Interviewer: What is the target, and where does the binder sit?

Designer: It is HybE, a [NiFe]-hydrogenase assembly chaperone from Pseudomonadota. A 68-residue minibinder lies across a patch of strands bordered by helix and loops. The structures and binding outcomes here are all computed, and none is measured.

Interviewer: The target sequence is: MNSDSPDLCATRVASLFERIHREQMAGLPLLNNDLSVTTLGFQEFEGRIQGMLITPWMMALLRFPGPQDDWHTQALGSKHMIAFPSGTYRFLINVVDELGVCQMHSLHSPMHRFANQAAAVAEAQSFMDKLLVTPPGGVHYDPVDEELLGKIMRGEKVPEMDKDGNFRQPPPPRSSESNPSLTETT

The starting binder is: FKNLINILKFIGSDFDDPDDEESKKLRELLKELRKALKEGKSDEEIRKLVMKFIEVYLEKVAEEEENQ

Predicted complex (target, then binder):
């Protein structure tokens, strides 16, 4: 069942995964026990809610279906390439009970590279900061291809491909570090 | 256990090469887990399968980190 707002969706996701952590994952050897469940960057994009999920066992970008989507008819684990301004990412159909069907993209699994929660949050935030931004010089398009990119993101017919039949893709956003903070001093 | 099994399927999905023996083992273990859940196997039996999946998964992760 989908949330109608990004904030409510983030709350439901965090509550569910906190329960899964305590009831099903606790004690399993893949966990990074210095981490906890956190969500961030939940937002609406093109009629769908998306956001980052951090857990002791994975970091993943989640997408939830909009009213026009038929994801409930798709096989569990089926793969879908989803284009964003920053690049194209592979998502899998998943079902998590109280959330229903969603699409998930793994950034990290397992999570042992993160020394603490702040490091995991910084990487997730860096990815979300860049997700909807076309990188400078990272995507090779003709000057008018912004309209073509918009068509790709809306699922319209796309005529242009490289010689191998693939769309040009920028690299995924790198996990980079912290954003500067403007709070304070004043 | 349904959410746990779906999570294991997701984290193992990067290892889906049909010709790789460890990737085949992960898929076989997921099938055994779903079957054990449908048949009402004990929690202990299900947890043994989960631990075997995690063992294979972590070995595959370590192998890929060595190759980078």
């Amino acid at each position: 069942m989908n949330s109608d707002s990004p904030d409510l969706c983030a709350t439901r996701v965090a509550s569910l995964f906190e329960r899964i952590h305590r009831e099903q994952m606790a004690g399993l050897p893949l966990l990074n026990n210095d981490l906890s469940v956190t969500t961030l960057g939940f937002q609406e994009f093109e009629g769908r809610i998306q956001g980052m999920l951090i857990t002791p066992w994975m970091m993943a970008l989640l997408r939830f279906p909009g009213p026009q989507d038929d994801w409930h008819t798709q096989a569990l684990g089926s793969k879908h390439m989803i284009a964003f301004p920053s690049g194209t990412y592979r998502f899998l159909i998943n079902v998590v009970d109280e959330l229903g069907v969603c699409q998930m993209h793994s950034l990290h699994s397992p999570m042992h590279r993160f020394a603490n929660q702040a490091a995991a949050v910084a990487e997730a935030q860096s990815f979300m900061d860049k997700l909807l931004v076309t990188p400078p010089g990272g995507v090779h398009y003709d000057p008018v291809d912004e309209e073509l990119l918009g068509k790709i993101m809306r699922g319209e017919k796309v005529p242009e491909m490289d010689k191998d039949g693939n769309f040009r893709q920028p690299p995924p956003p790198r996990s980079s570090e912290s954003n500067p903070s403007l709070t304070e001093t004043t | 256990f349904k959410n746990l099994i779906n999570i294991l399927k997701f984290i193992g999905s990067d290892f889906d090469d049909p010709d790789d023996e460890e990737s085949k083992k992960l898929r076989e273990l997921l099938k055994e887990l779903r079957k054990a859940l449908k048949e009402g196997k004990s929690d202990e039996e299900i947890r043994k399968l989960v631990m075997k999946f995690i063992e294979v998964y972590l070995e595959k992760v370590a192998e890929e980190e060595e190759n980078q």

How do they meet?

Designer: Binder helix 1 runs from the target's I20 and Q24 onto strand residues such as M58 and M104. The following loop reaches the target's K79 and R90, while helix 3 covers target loops around L30 and P110. Each candidate is compared with the working design, the best so far.

Interviewer: What happens with N3R and F10W, both in helix 1?

Designer: Predicted binding is weaker. R3 forms salt bridges with the target's E23 and D97, but loses the asparagine's backbone hydrogen bond to D97 and approaches the like-charged R19. W10 keeps target M58 and M104 and adds N94, yet leaves A60, H105 and S106. The binder shifts, perhaps to accommodate the larger side chains.

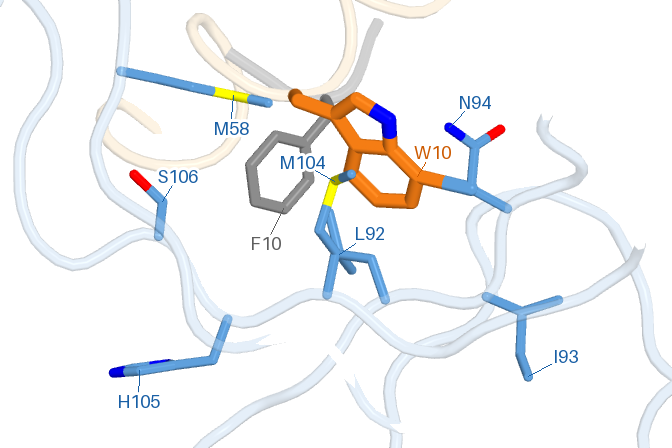
F10W, with the old side chain gray, the new one orange, and target residues including M58, N94 and M104 blue. Only one of the repeated predictions is pictured each time, with dashes for its possible hydrogen bonds; the discussion ignores those that don't recur across predictions.

Interviewer: And S13W in helix 1, with E65L in helix 3?

Designer: That pair is computed to be strongly unfavorable. W13 rests against target L92, which serine only grazed, but leucine cannot make E65's hydrogen bond to target H112. The binder's D14 also loses its salt bridge to R90. The new greasy contact apparently fails to compensate.

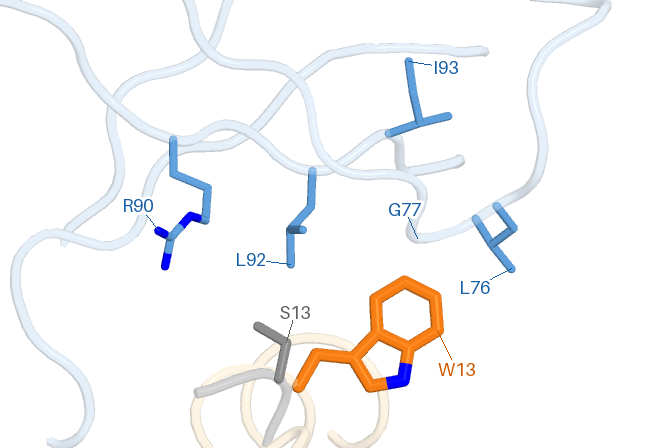
S13W beside the target's R90 and L92.

Interviewer: How about F1S at the binder's tip and Y57M in helix 3?

Designer: The prediction is weaker binding. Either residue at position 1 just brushes target Q24. Y57 lay against target P110 and hydrogen-bonded to S109 and its backbone, whereas methionine, lacking a hydroxyl, contacts L30 instead. Binder L4 also slips off Q24 and M25. Losing tyrosine is the likelier cause.

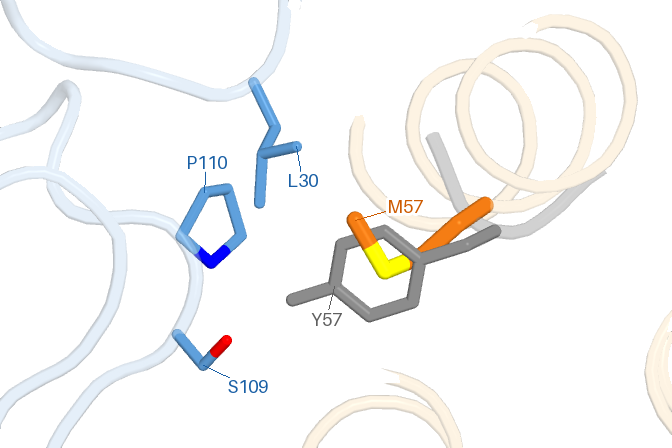
Y57M among target residues L30, S109 and P110.

Interviewer: What about Y57H, together with N6Q in helix 1?

Designer: Predicted binding is much weaker. Histidine, a shorter aromatic, hardly reaches target S109 and P110. Glutamine, longer than asparagine, gives up the hydrogen bond to target V95's backbone, and the D14 bridge to R90 goes too. Such bonds depend on exact reach, so both swaps may contribute.

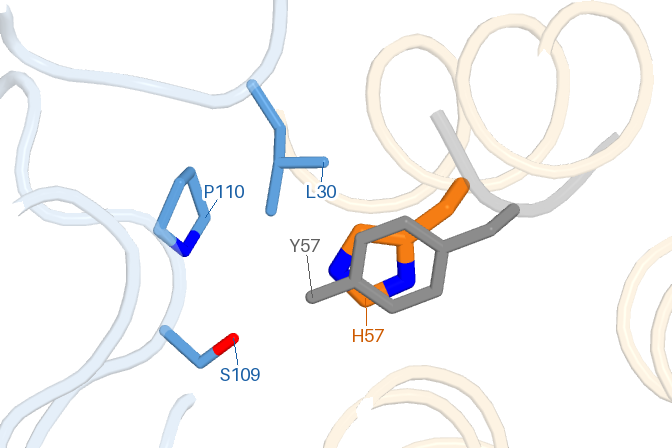
Y57H near the target's S109 and P110.

Interviewer: Suppose the swaps are I11E in helix 1 and E65D.

Designer: They are computed to be very unfavorable. I11 nestled against target M58 and S109. Glutamate hydrogen-bonds to S109 but abandons M58, and a charge beside that hydrophobic surface is probably costly. The shorter D65 loses H112 and finds no lasting partner.

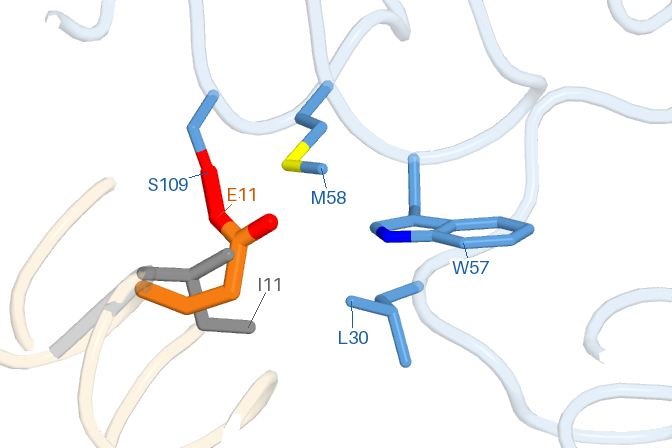
I11E with target W57, M58 and S109.

Interviewer: What comes of L4M in helix 1 and D14P in the following loop?

Designer: Predicted binding is essentially unchanged. M4 preserves leucine's contacts with target Q24 and M25, including the backbone hydrogen bond to Q24. Proline removes the salt bridge to R90, suggesting that bridge is dispensable. The starting binder remains the working design.

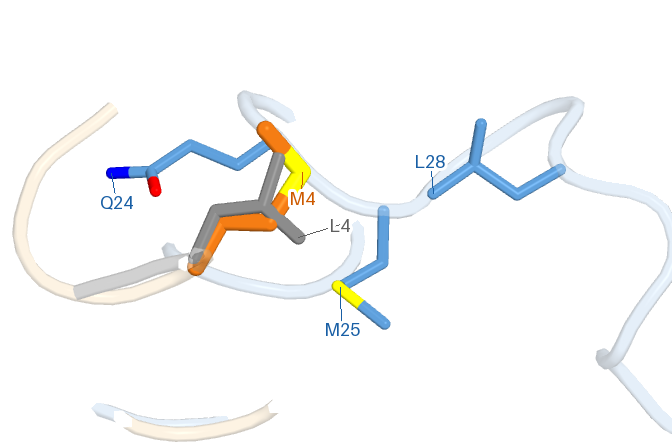
L4M by target Q24, M25 and L28, with the old binder laid onto the new pose.

Interviewer: And L4M paired with I54S in helix 3?

Designer: This is computed to be about neutral. M4 again stands in for leucine. I54 spanned target L28, P29 and L30, while the small serine keeps only P29. Binder I11 picks up L30, which may offset the loss.

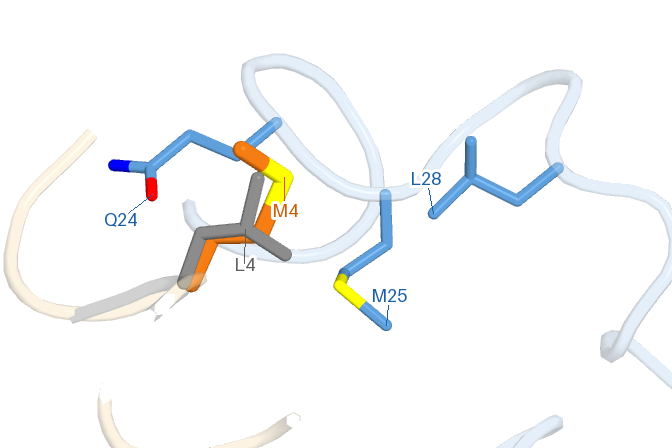
L4M alongside the target's Q24, M25 and L28.

Interviewer: How does a candidate with I11S and I54V fare?

Designer: Its predicted binding is far weaker. Valine retains isoleucine's contacts along target L28 to L30, but S11 only skims M58 and S109. The binder shifts, with N3 and I7 leaving target I20. Since even serine was tolerated at 54, I suspect the lost hydrophobic bulk at 11.

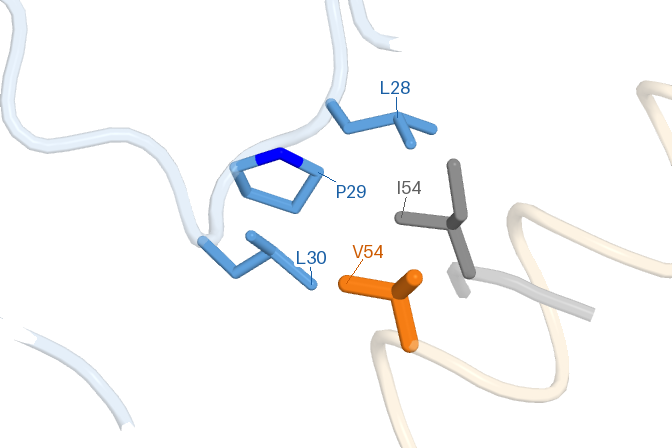
I54V against target L28, P29 and L30.

Interviewer: What of I7K in helix 1 and M51V in helix 3?

Designer: The pair is computed to be highly unfavorable. I7 sat against target I20 and W57, and M51 against P29. The new binder cannot be placed reliably, so its contacts are unknown. Putting lysine's charge into a hydrophobic spot is a plausible cause, though the swaps are not separated.

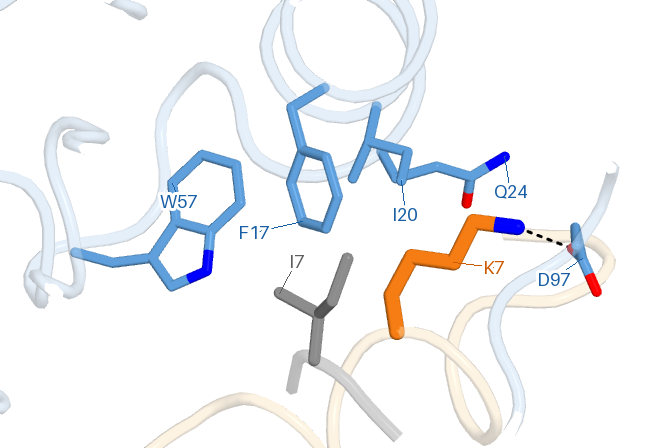
I7K with the target's F17, I20 and W57.

Interviewer: What if F1M accompanies D14P?

Designer: Predicted binding is stronger, and this becomes the working design. M1 only brushes target Q24, as phenylalanine did, and P14 again gives up the R90 bridge. Binder I7 adds target M25, but so it did in several poorer candidates. The contacts don't really explain the gain, and D14P brought none alongside L4M.

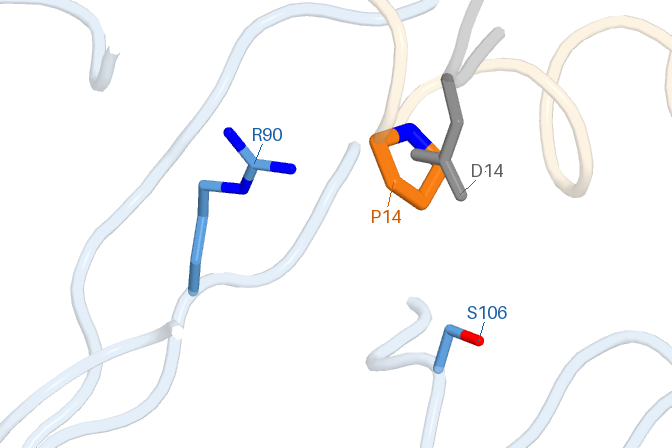
D14P near target R90 and S106.

Interviewer: On that background, what do I7Y and, in helix 3, E64W do?

Designer: They make predicted binding much weaker. Y7 trades target I20, M25 and W57 for F17 and M58. W64 reaches target G155 and E156 with backbone hydrogen bonds, where glutamate had no stable contact. However, the binder shifts, F10 leaving A60 and H105, and I11 leaving M58. Tyrosine may be too bulky here.

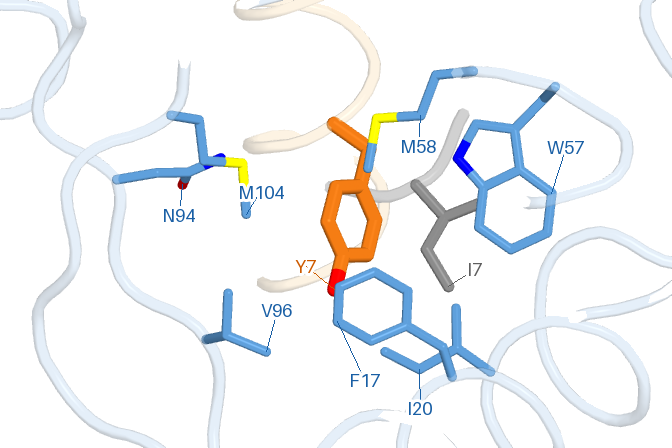
I7Y amid the target's F17, I20, W57 and M58.

Interviewer: And N3D with F10V?

Designer: There is little change in predicted binding. D3 keeps target I20 and the hydrogen bond to D97's backbone, despite their like charges. V10 touches only target N94 and M104, much less than phenylalanine covered, while binder S13 settles against L92. A smaller side chain seems tolerable at 10.

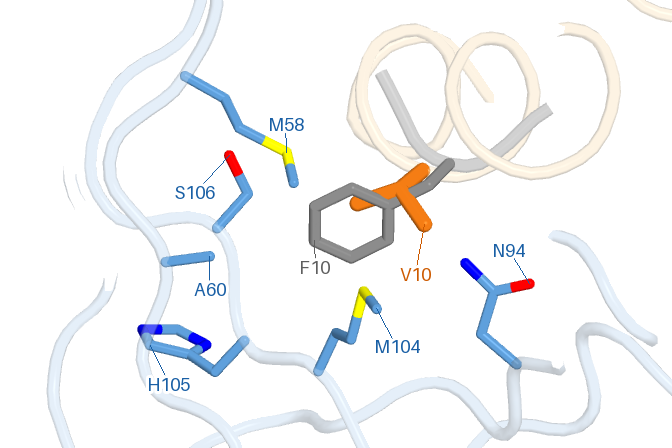
F10V over target M58, N94 and M104.

Interviewer: What about F10V with F53W in helix 3?

Designer: Predicted binding again stays level. Neither aromatic at 53 holds a target contact, and V10 makes the same reduced contacts. Binder N6 and S13 gain backbone hydrogen bonds to target N94 and R90, respectively, possibly compensating. Neither swap is kept.

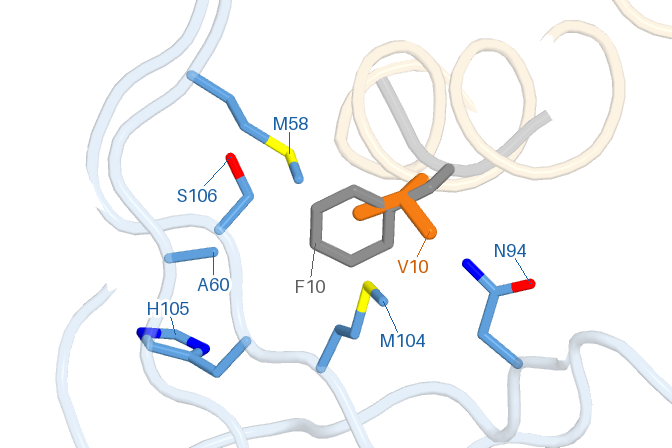
F10V with the target's A60, N94 and M104.

Interviewer: How do K9M in helix 1 and R47K in helix 3 turn out?

Designer: They are computed to be favorable, and both join the working design. K9 touched only target L76, while the uncharged, flexible methionine extends over L76, G77 and N94. Binder N6 gains a backbone hydrogen bond to N94, F10 adds L92, and N3 adds V96. Position 47 stays off the interface, so K9M probably drives the gain, though it is not tested alone.

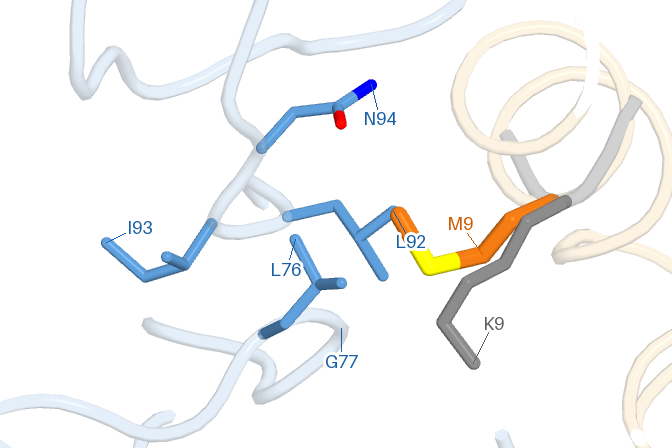
K9M beside target L76, G77 and N94.

Interviewer: And V50M with V61M, both in helix 3?

Designer: Predicted binding is far weaker. V50 by now only grazes target L28, and methionine loses even that. M61 touches target P110 just as valine did, while binder N3 leaves I20. These small contact changes don't account for so large a drop.

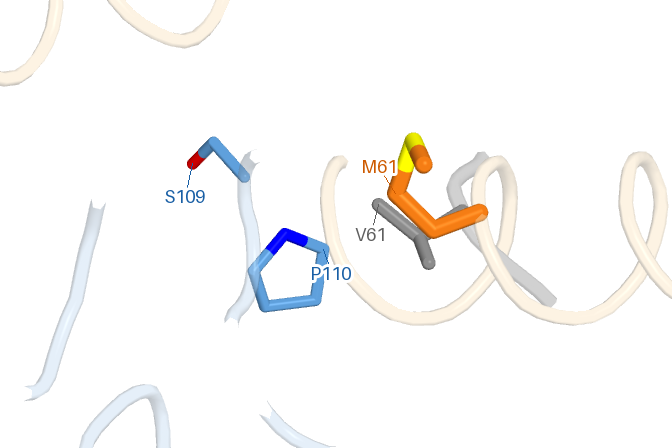
V61M next to the target's S109 and P110.

Interviewer: Which design is best overall?

Designer: The one carrying F1M, K9M, D14P and R47K. Its predicted binding is much stronger than the starting binder's, and its interface is modelled with confidence.

Its sequence is: MKNLINILMFIGSPFDDPDDEESKKLRELLKELRKALKEGKSDEEIKKLVMKFIEVYLEKVAEEEENQ

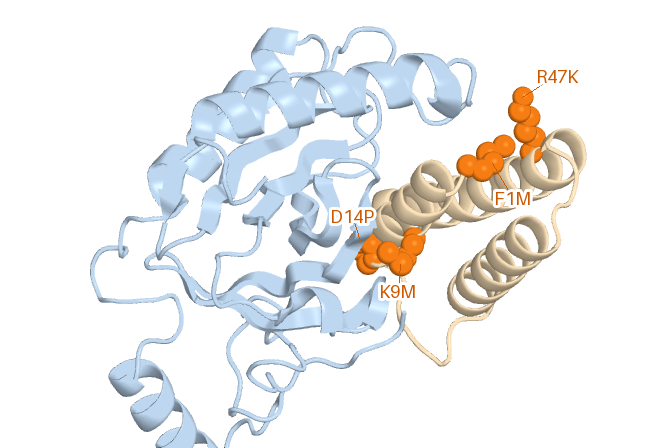
The final complex, with the target pale blue, the binder pale orange and side chains that differ from the start as orange spheres.

Interviewer: So what does this target want from a binder?

Designer: The predictions favor a hydrophobic face on helix 1: isoleucine at 7 against target F17, I20 and W57, methionine at 9 by L76, and isoleucine at 11 against M58. Phenylalanine at 10 covers the strands, though valine is tolerated. Around that face, binder N3 and N6 hydrogen-bond to the target backbone, and D16 pairs with K79 and R90, while D14's charge is expendable.

On helix 3, they favor tyrosine at 57, with its hydroxyl at target S109 and its ring against P110. Binder M51, I54 and L58 cover target L28 to L30, with some latitude at 54.

Since the swaps came in pairs, the warnings are inferences. Avoid charge at 7 or 11, serine at 11, tyrosine at 7 and tryptophan at 10, and be wary of replacing Y57 or E65, or lengthening the valines at 50 and 61.